Fitting a minibinder to the chi subunit of DNA polymerase III

A phenylalanine sits in a loop of the target, with a proline two residues along and a tryptophan on a nearby helix. These rings mark the site addressed here by a 68-residue minibinder on the chi subunit of DNA polymerase III from Francisellaceae. All structures and changes in binding come from computation, not measurement.

Target: MMKIEFKVLQTQDINQMLEVLITEVVKEYALQKTIAILAPAGIAKQLDDKLWQDGQDSFIPHHCAINAREYNQYNNIPILITDNLFITSGYDVLINIMDVAVDPQRVKVKELKEFVYQQDSALQASRKKYVYYKKSNLEIITVQDN

Starting binder: MKIKVKVEAFEGLKGSDELQLVKRRGNKVYLTYQDGKKLYVAKVETDEKDLEEIKRQVLKKIKEKIKQ

Predicted structure:
């Protein structure tokens, strides 16, 4: 049964949210979990660059797929960054940065993570996602990030 | 020159049963190898440009990891 986590951040800055997200990816990878990140193409490219150059023990094996050629080019990478929901099944964790909810019936992951940050449009999207997931009869956990 | 290799194993993904270079950016390389249900991922730091030498050393490290 898929678990859904909303991680609530105090920042209004998407760039600070992305830094928290990368910290979470490093943590999950260190636990040998596989991660898919669903993101708009521009953000996906930012994350791709960050994962190549990040600090301690830095580069993390990953593939960024934002077009048809890339969707099929690299199978079975422990970390996937993509704008295409349909290639995210089979991962332990799906992180959703899109402004819309993921349909739980269309993806097979163990855990879905949502990030909430304090920009007005992001807050509105997060509220809509929460209502949508609550209707799915799935376990939802809310965690505060300090 | 010496090559730094770290190997980690993952389940739930399927890859090639041949050692496969996935991506290279500067001196950072990663390769994957499927053995049974486990996908082994090698994180490599090297200035070595000879792909076959990289693969030879990486495969050695992966086989050591499999024996553990």
């Amino acid at each position: 049964m898929m678990k859904i986590e909303f991680k609530v951040l105090q920042t209004q800055d998407i760039n600070q949210m992305l830094e928290v997200l990368i910290t979470e990816v490093v943590k999950e990878y260190a636990l040998q979990k596989t991660i898919a990140i669903l993101a708009p193409a521009g953000i996906a490219k930012q994350l791709d660059d960050k994962l190549w150059q990040d600090g301690q023990d830095s580069f993390i094996p990953h593939h960024c797929a934002i077009n048809a050629r890339e969707y099929n080019q690299y199978n079975n990478i422990p970390i996937l960054i993509t704008d295409n929901l349909f290639i995210t099944s089979g991962y332990d964790v799906l992180i959703n940065i899109m402004d819309v909810a993921v349909d739980p019936q269309r993806v097979k992951v163990k855990e879905l993570k949502e990030f909430v940050y304090q920009q007005d449009s992001a807050l509105q999207a997060s509220r809509k996602k929460y209502v949508y997931y609550k209707k799915s009869n799935l376990e939802i956990i809310t965690v505060q990030d300090n | 020159m010496k090559i730094k290799v770290k190997v980690e194993a993952f389940e739930g993904l399927k890859g090639s049963d041949e050692l496969q270079l996935v991506k290279r950016r500067g001196n950072k390389v990663y390769l994957t190898y499927q053995d049974g249900k486990k996908l082994y991922v090698a994180k490599v730091e090297t200035d070595e440009k000879d792909l076959e030498e990289i693969k030879r050393q990486v495969l050695k490290k992966i086989k050591e990891k499999i024996k553990q």

The three rings are target F59, P61 and W52, and the site extends to target Y29, Q32 to T34, and N76 to P78. The binder faces them with four strands and a loop. Each mutant is made from and compared with the template, the best binder so far, and its substitutions are carried forward only if it becomes the new template.

1. What does K43I do in the binder's fourth strand? The mutant is level with the template by the score. Isoleucine rests against target F59 and P61 as lysine does, suggesting that the lysine's hydrocarbon stem is replaceable here. Binder E8 loses contact with target Y29, at no evident net cost.

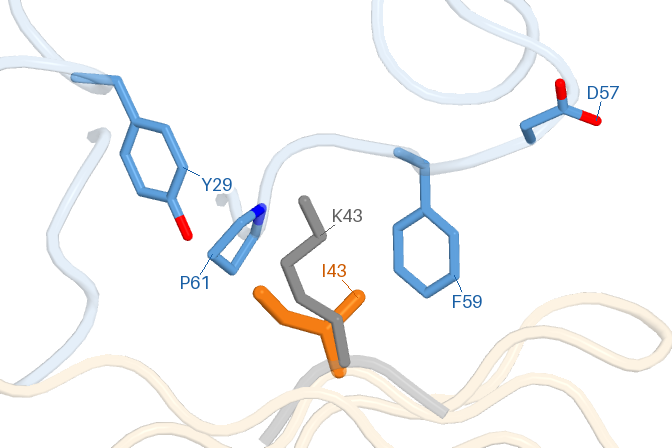
K43I near target Y29, D57, F59 and P61, with the old side chain gray, the new one orange and target residues blue. Throughout, dashed lines are the polar contacts of just the one model drawn; the text counts only contacts that most of the models share.

2. How does the binder fare with F10A in strand 1 and V41L in strand 4? It is inferior by the score. In the template, F10 lies against target Y29, Q32, K33, T34 and P78, while V41 meets target P61 and P78. The mutant cannot be placed reliably. Losing the broad ring is a plausible cause, but so is crowding by the larger leucine.

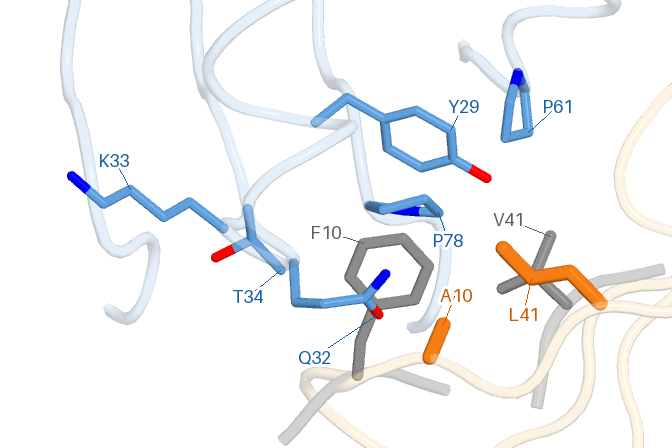
F10A and V41L with target Y29, Q32, K33, T34, P61 and P78.

3. What follows from pairing F10L with K28M in strand 3? This mutant is also inferior by the score, and its position on the target is uncertain. Leucine is hydrophobic but lacks the flat face of F10. Methionine might lie against target F59 as binder K28 does, but cannot replace its hydrogen bond to the backbone of target W52. Either loss could matter.

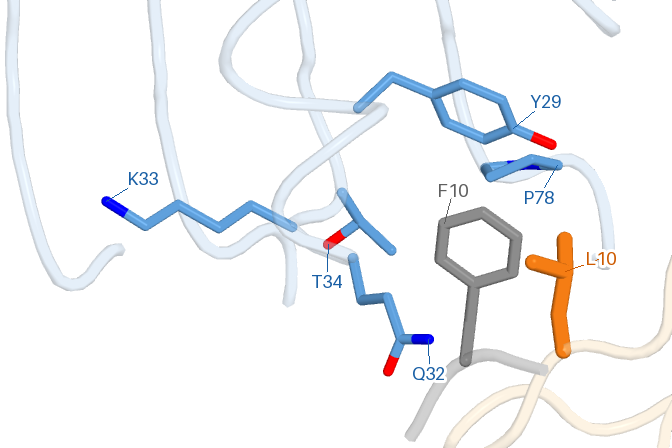
F10L among target Y29, Q32, K33, T34 and P78.

4. What if F10V comes with R25E in strand 2? The result is far inferior by the score, with no dependable model of the complex. Valine probably spans little of the surface that F10 covers. Binder R25 leans on target W52 and forms a salt bridge with target D49, which glutamate would be expected to repel. The two effects cannot be separated.

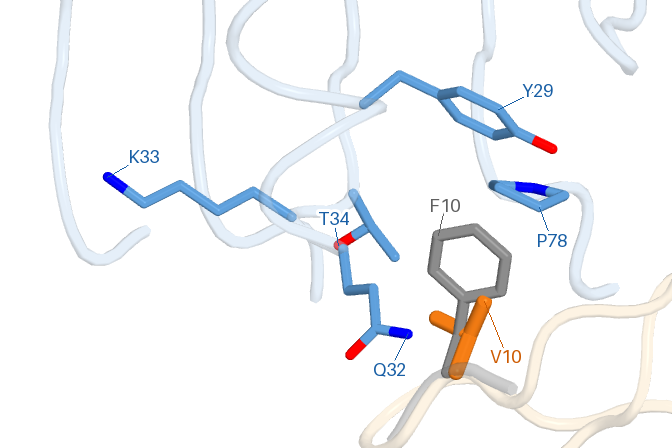
F10V, overlaid on the earlier design's pose, with target Y29, Q32, K33, T34 and P78.

5. Does V22F in strand 2 change the ranking? By the score, it makes no real difference. Valine touches target Y74 and I77, whereas phenylalanine touches target H63 and I77. Binder K23 gains a hydrogen bond to target H63, and binder R25 a salt bridge with target D48. Added contacts in a model need not mean stronger predicted binding.

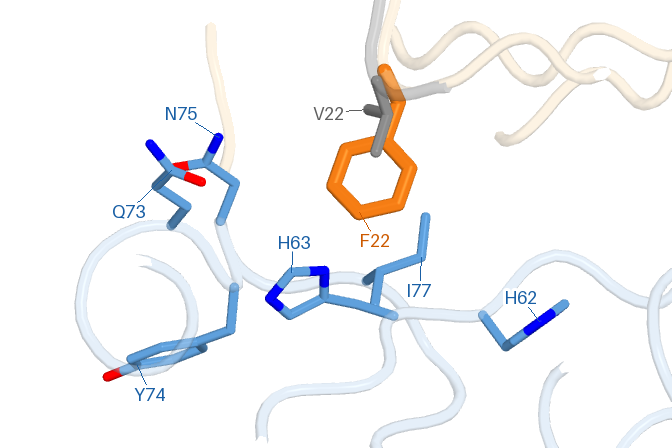
V22F beside target H62, H63, Y74 and I77.

6. What comes of V29Y in the binder's third strand? The mutant is superior by the score and becomes the template. Both side chains only graze target F59, so direct contact does not explain the gain. Elsewhere, binder E8 moves its hydrogen bond from target Y29 to Q32, binder L13 reaches target P78, and binder K23 hydrogen-bonds to target H63. The tyrosine may act indirectly, by adjusting how the sheet sits.

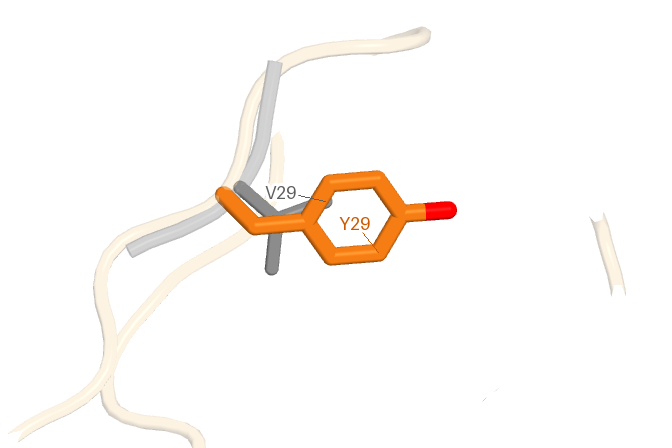
V29Y, with no target residue near enough to be drawn.

7. How does K43S compare? It ties with the template by the score. Here lysine lies against target F59 and P61 and hydrogen-bonds to the backbone of target D57 and F59. Serine keeps only a touch on F59, and binder L13 and K23 also lose some packing. The lysine's bonds apparently add little, perhaps because water competes for them.

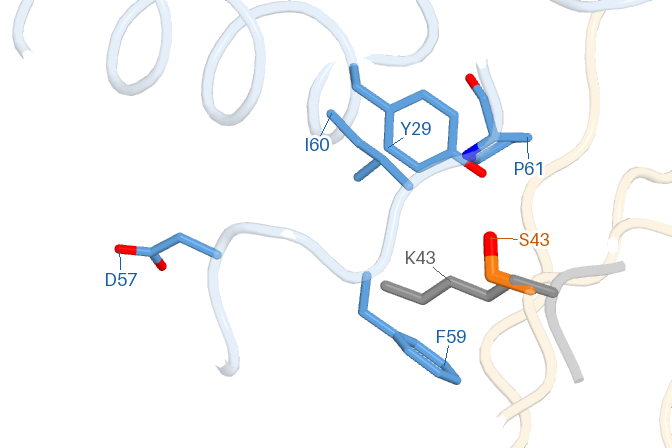
K43S with target D57, F59, I60 and P61.

8. What is the effect of E45I, further along strand 4? By the score this mutant is superior, so I45 joins Y29 in the template. Glutamate hardly reaches target S58 and F59, while isoleucine settles against target D57 and F59. A branched hydrophobic side chain suits both a strand and an aromatic neighbor, and removing a negative charge near D57 may help too. The gain comes although binder Y30 loses contact with target F59 and I60.

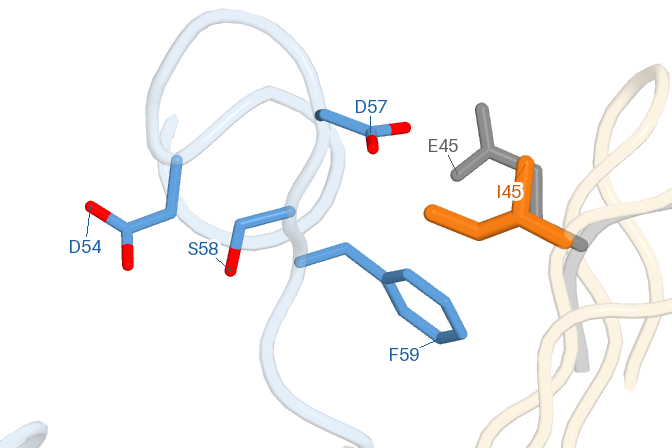
E45I near target D54, D57, S58 and F59.

9. Where do E8K in strand 1 and Y30L in strand 3 leave the design? They leave it inferior by the score. Lysine still touches target Y29, as glutamate does. Leucine keeps target P61 and picks up I77, but gives up the tyrosine's packing and backbone hydrogen bond with target H62. Binder V41 also loses target P61. These losses may outweigh new contacts elsewhere, though the charge reversal could contribute.

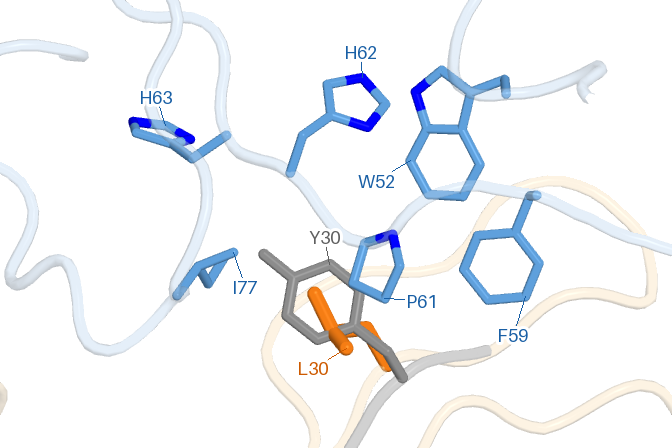
Y30L with target W52, F59, P61, H62 and I77.

10. What does K28I do on its own? The mutant is far inferior by the score and has no reliable placement. The template's lysine runs along target W52 and F59 and hydrogen-bonds to the backbone of target W52 and S58. Isoleucine is shorter and its side chain donates no hydrogen bond, so this position seems to need reach and a polar tip, a reading that also fits the mutant carrying K28M.

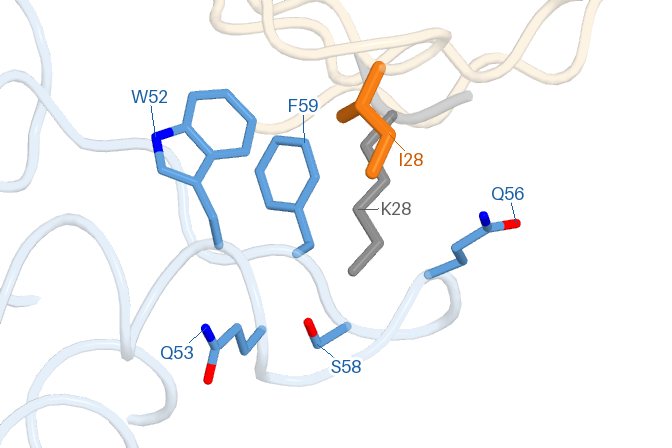
K28I beside target W52, Q53, S58 and F59.

11. How does the design respond to L13S, in the loop after strand 1? By the score, it becomes far inferior. Leucine nestles among target T34, N76, I77 and P78, whereas serine makes no lasting contact. Binder F10 also loses target K33 and T34, and binder K23 its hydrogen bond to target H63. The leucine probably serves as a hydrophobic anchor that also steadies F10.

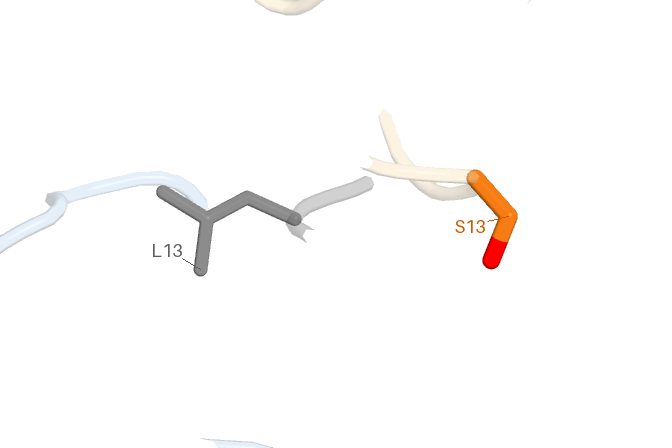
L13S, with the old binder overlaid on the new pose and no target residue near enough to be drawn.

12. What happens when the loop substitution E11P accompanies K43A? The pair is far inferior by the score, and the complex cannot be modelled with confidence. Binder E11 only brushes target T34, while binder K43 contacts target F59 and P61. Since serine is tolerated at position 43 in an earlier template, backbone restriction by proline is a reasonable suspect, but neither substitution is isolated.

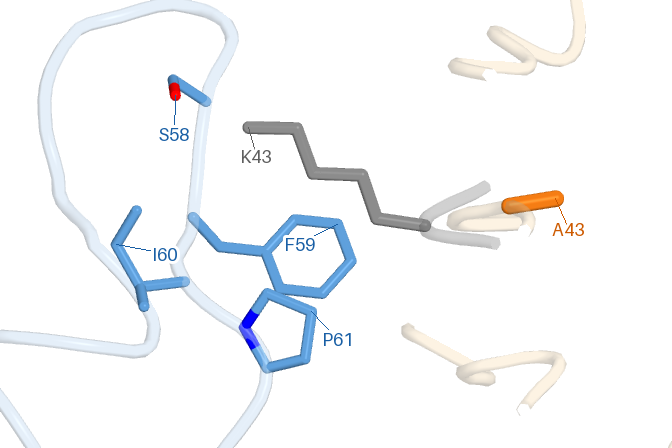
K43A, overlaid on the earlier design's pose, with target S58, F59, I60 and P61.

13. What about A9E in strand 1? This mutant ranks as inferior by the score. Alanine and glutamate both scarcely meet target Q32, and no other contact changes, so the contacts leave the result unexplained.

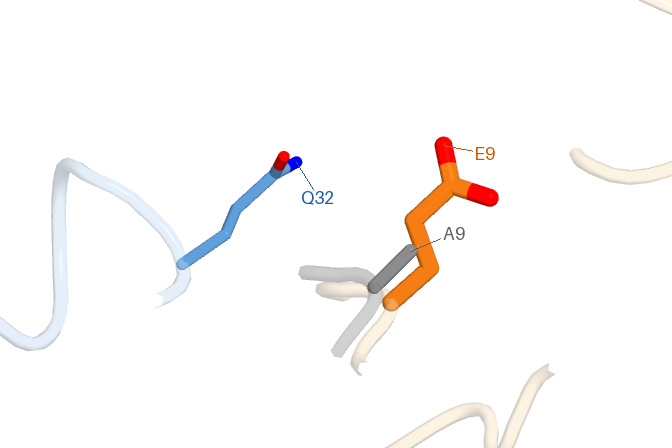
A9E next to target Q32.

14. How do K37N, in a binder loop, and K43I perform together? They are superior by the score, and both enter the template. Neither residue at position 37 has a stable target contact. Isoleucine keeps the packing against target F59 and P61 without the lysine's backbone hydrogen bond. Binder K23 gains a bond to the backbone of target H62, and binder Y30 and I45 reach target F59 and S58 respectively, while binder L13 loses target N76. K43I alone is neutral in the starting design, so the gain could reflect K37N, the changed background or the combination.

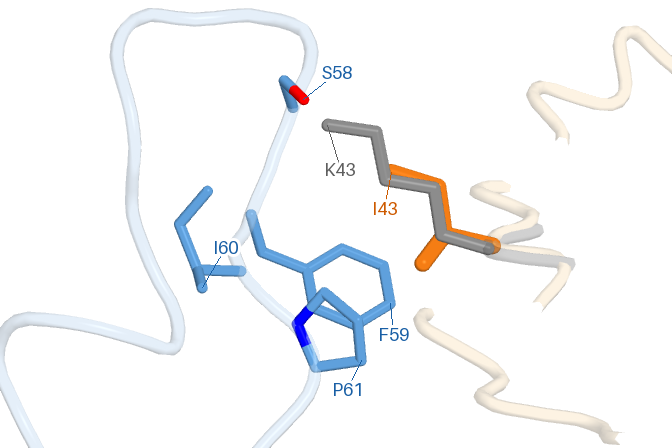
K43I with target S58, F59, I60 and P61.

15. What does V41D bring to strand 4? It yields a mutant far inferior by the score. Valine fits against target P61 and P78, whereas aspartate just skims P61, and binder K23 loses its hydrogen bonds to target H62 and H63. Proline rings offer a carboxylate nothing to replace the water it would shed, which probably explains why new contacts elsewhere fail to compensate.

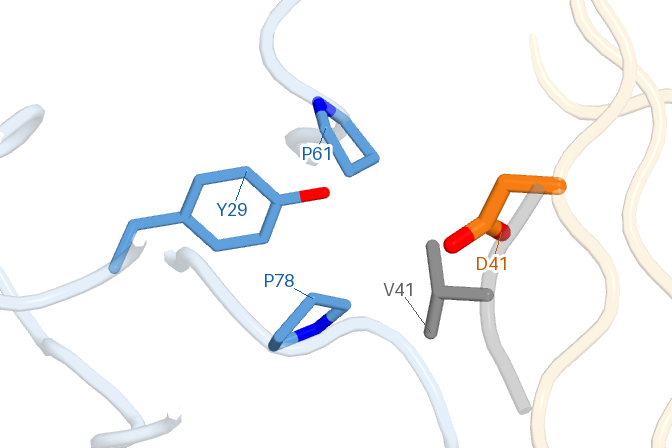
V41D near target Y29, P61 and P78.

16. How does E8W turn out? By the score it is far inferior, with no trustworthy bound arrangement. The template's glutamate lies against target Y29 and hydrogen-bonds to target Q32. Tryptophan may be too bulky for this spot and unable to keep that bond, though the missing structure leaves this uncertain.

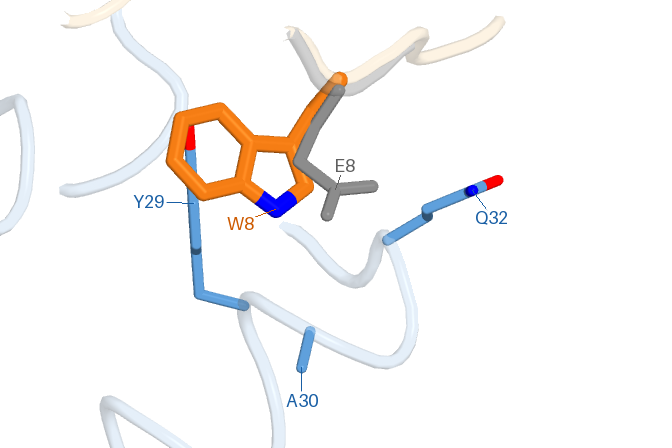
E8W, overlaid on the earlier design's pose, with target Y29, A30 and Q32.

17. What results from K6L in strand 1? The mutant proves far inferior by the score. Lysine makes only glancing contact with target D57 and S58, and leucine makes none that persists. Binder E8 and Y30 lose hydrogen bonds to target Q32 and the N76 backbone respectively, and binder K23 loses packing against target H63. Attraction to the acidic D57 may matter, but such faint direct contact does not explain so large a drop.

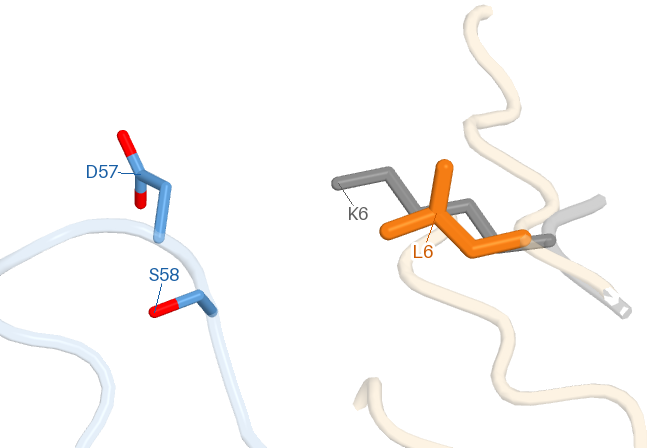
K6L near target D57 and S58.

18. What is the outcome of E11P with I62V, in the binder's helix? The mutant is inferior by the score. Neither position holds a steady target contact before or after, so the interface offers no explanation. Proline may distort the loop between binder F10 and L13, or valine may loosen the binder's own packing.

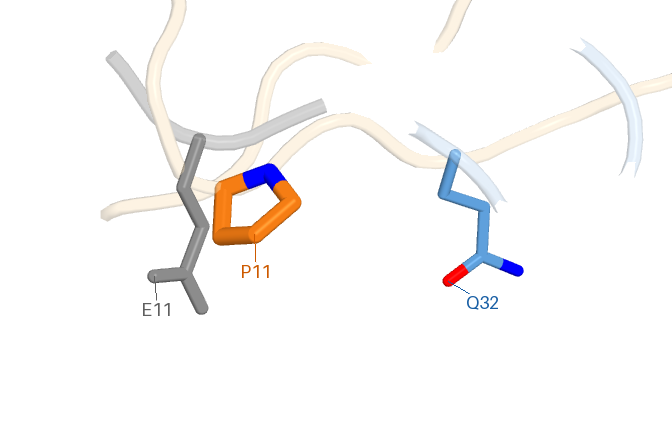
E11P with target Q32.

The best design is mutant 14, which carries V29Y, K37N, K43I and E45I. It is far superior to the start by the score, and its interface is predicted with confidence.

Final binder: MKIKVKVEAFEGLKGSDELQLVKRRGNKYYLTYQDGNKLYVAIVITDEKDLEEIKRQVLKKIKEKIKQ

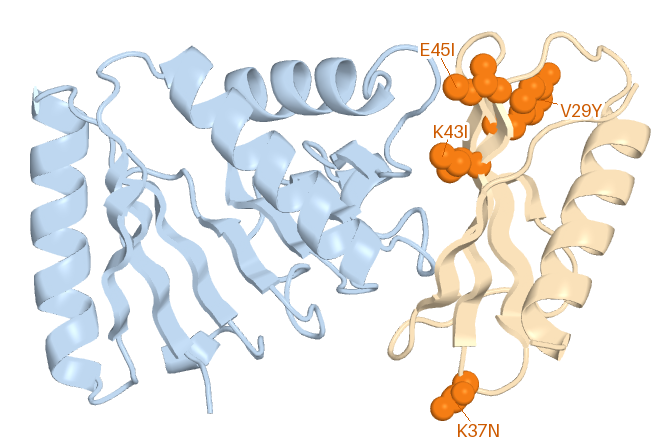
The whole final complex, with the target pale blue, the binder pale orange and side chains that differ from the start as orange spheres.

The predictions favor a sheet that sets hydrophobic side chains against the target's rings. The clearest cases are binder L13 against target T34, I77 and P78, binder V41 against target P61 and P78, and binder I45 against target F59. Aromatic residues at binder positions 10 and 30 also appear to carry the interface, although they are changed only alongside other substitutions. Tyrosine is favored over valine at binder position 29 despite little direct contact, while positions 22 and 43 allow some variety.

Around this patch, the predictions favor long polar side chains, above all binder K28 reaching the backbone of target W52. They also support keeping binder K6, binder E8 near target Y29 and Q32 and, less directly, binder R25 opposite target D49 and binder K23 beside target H62 and H63. On the binder, they argue against acidic residues at 9 or 41, a small polar residue at 13, a bulky ring at 8, aliphatic replacements for K6 or K28 and, more tentatively, a smaller side chain at 10 or proline at 11.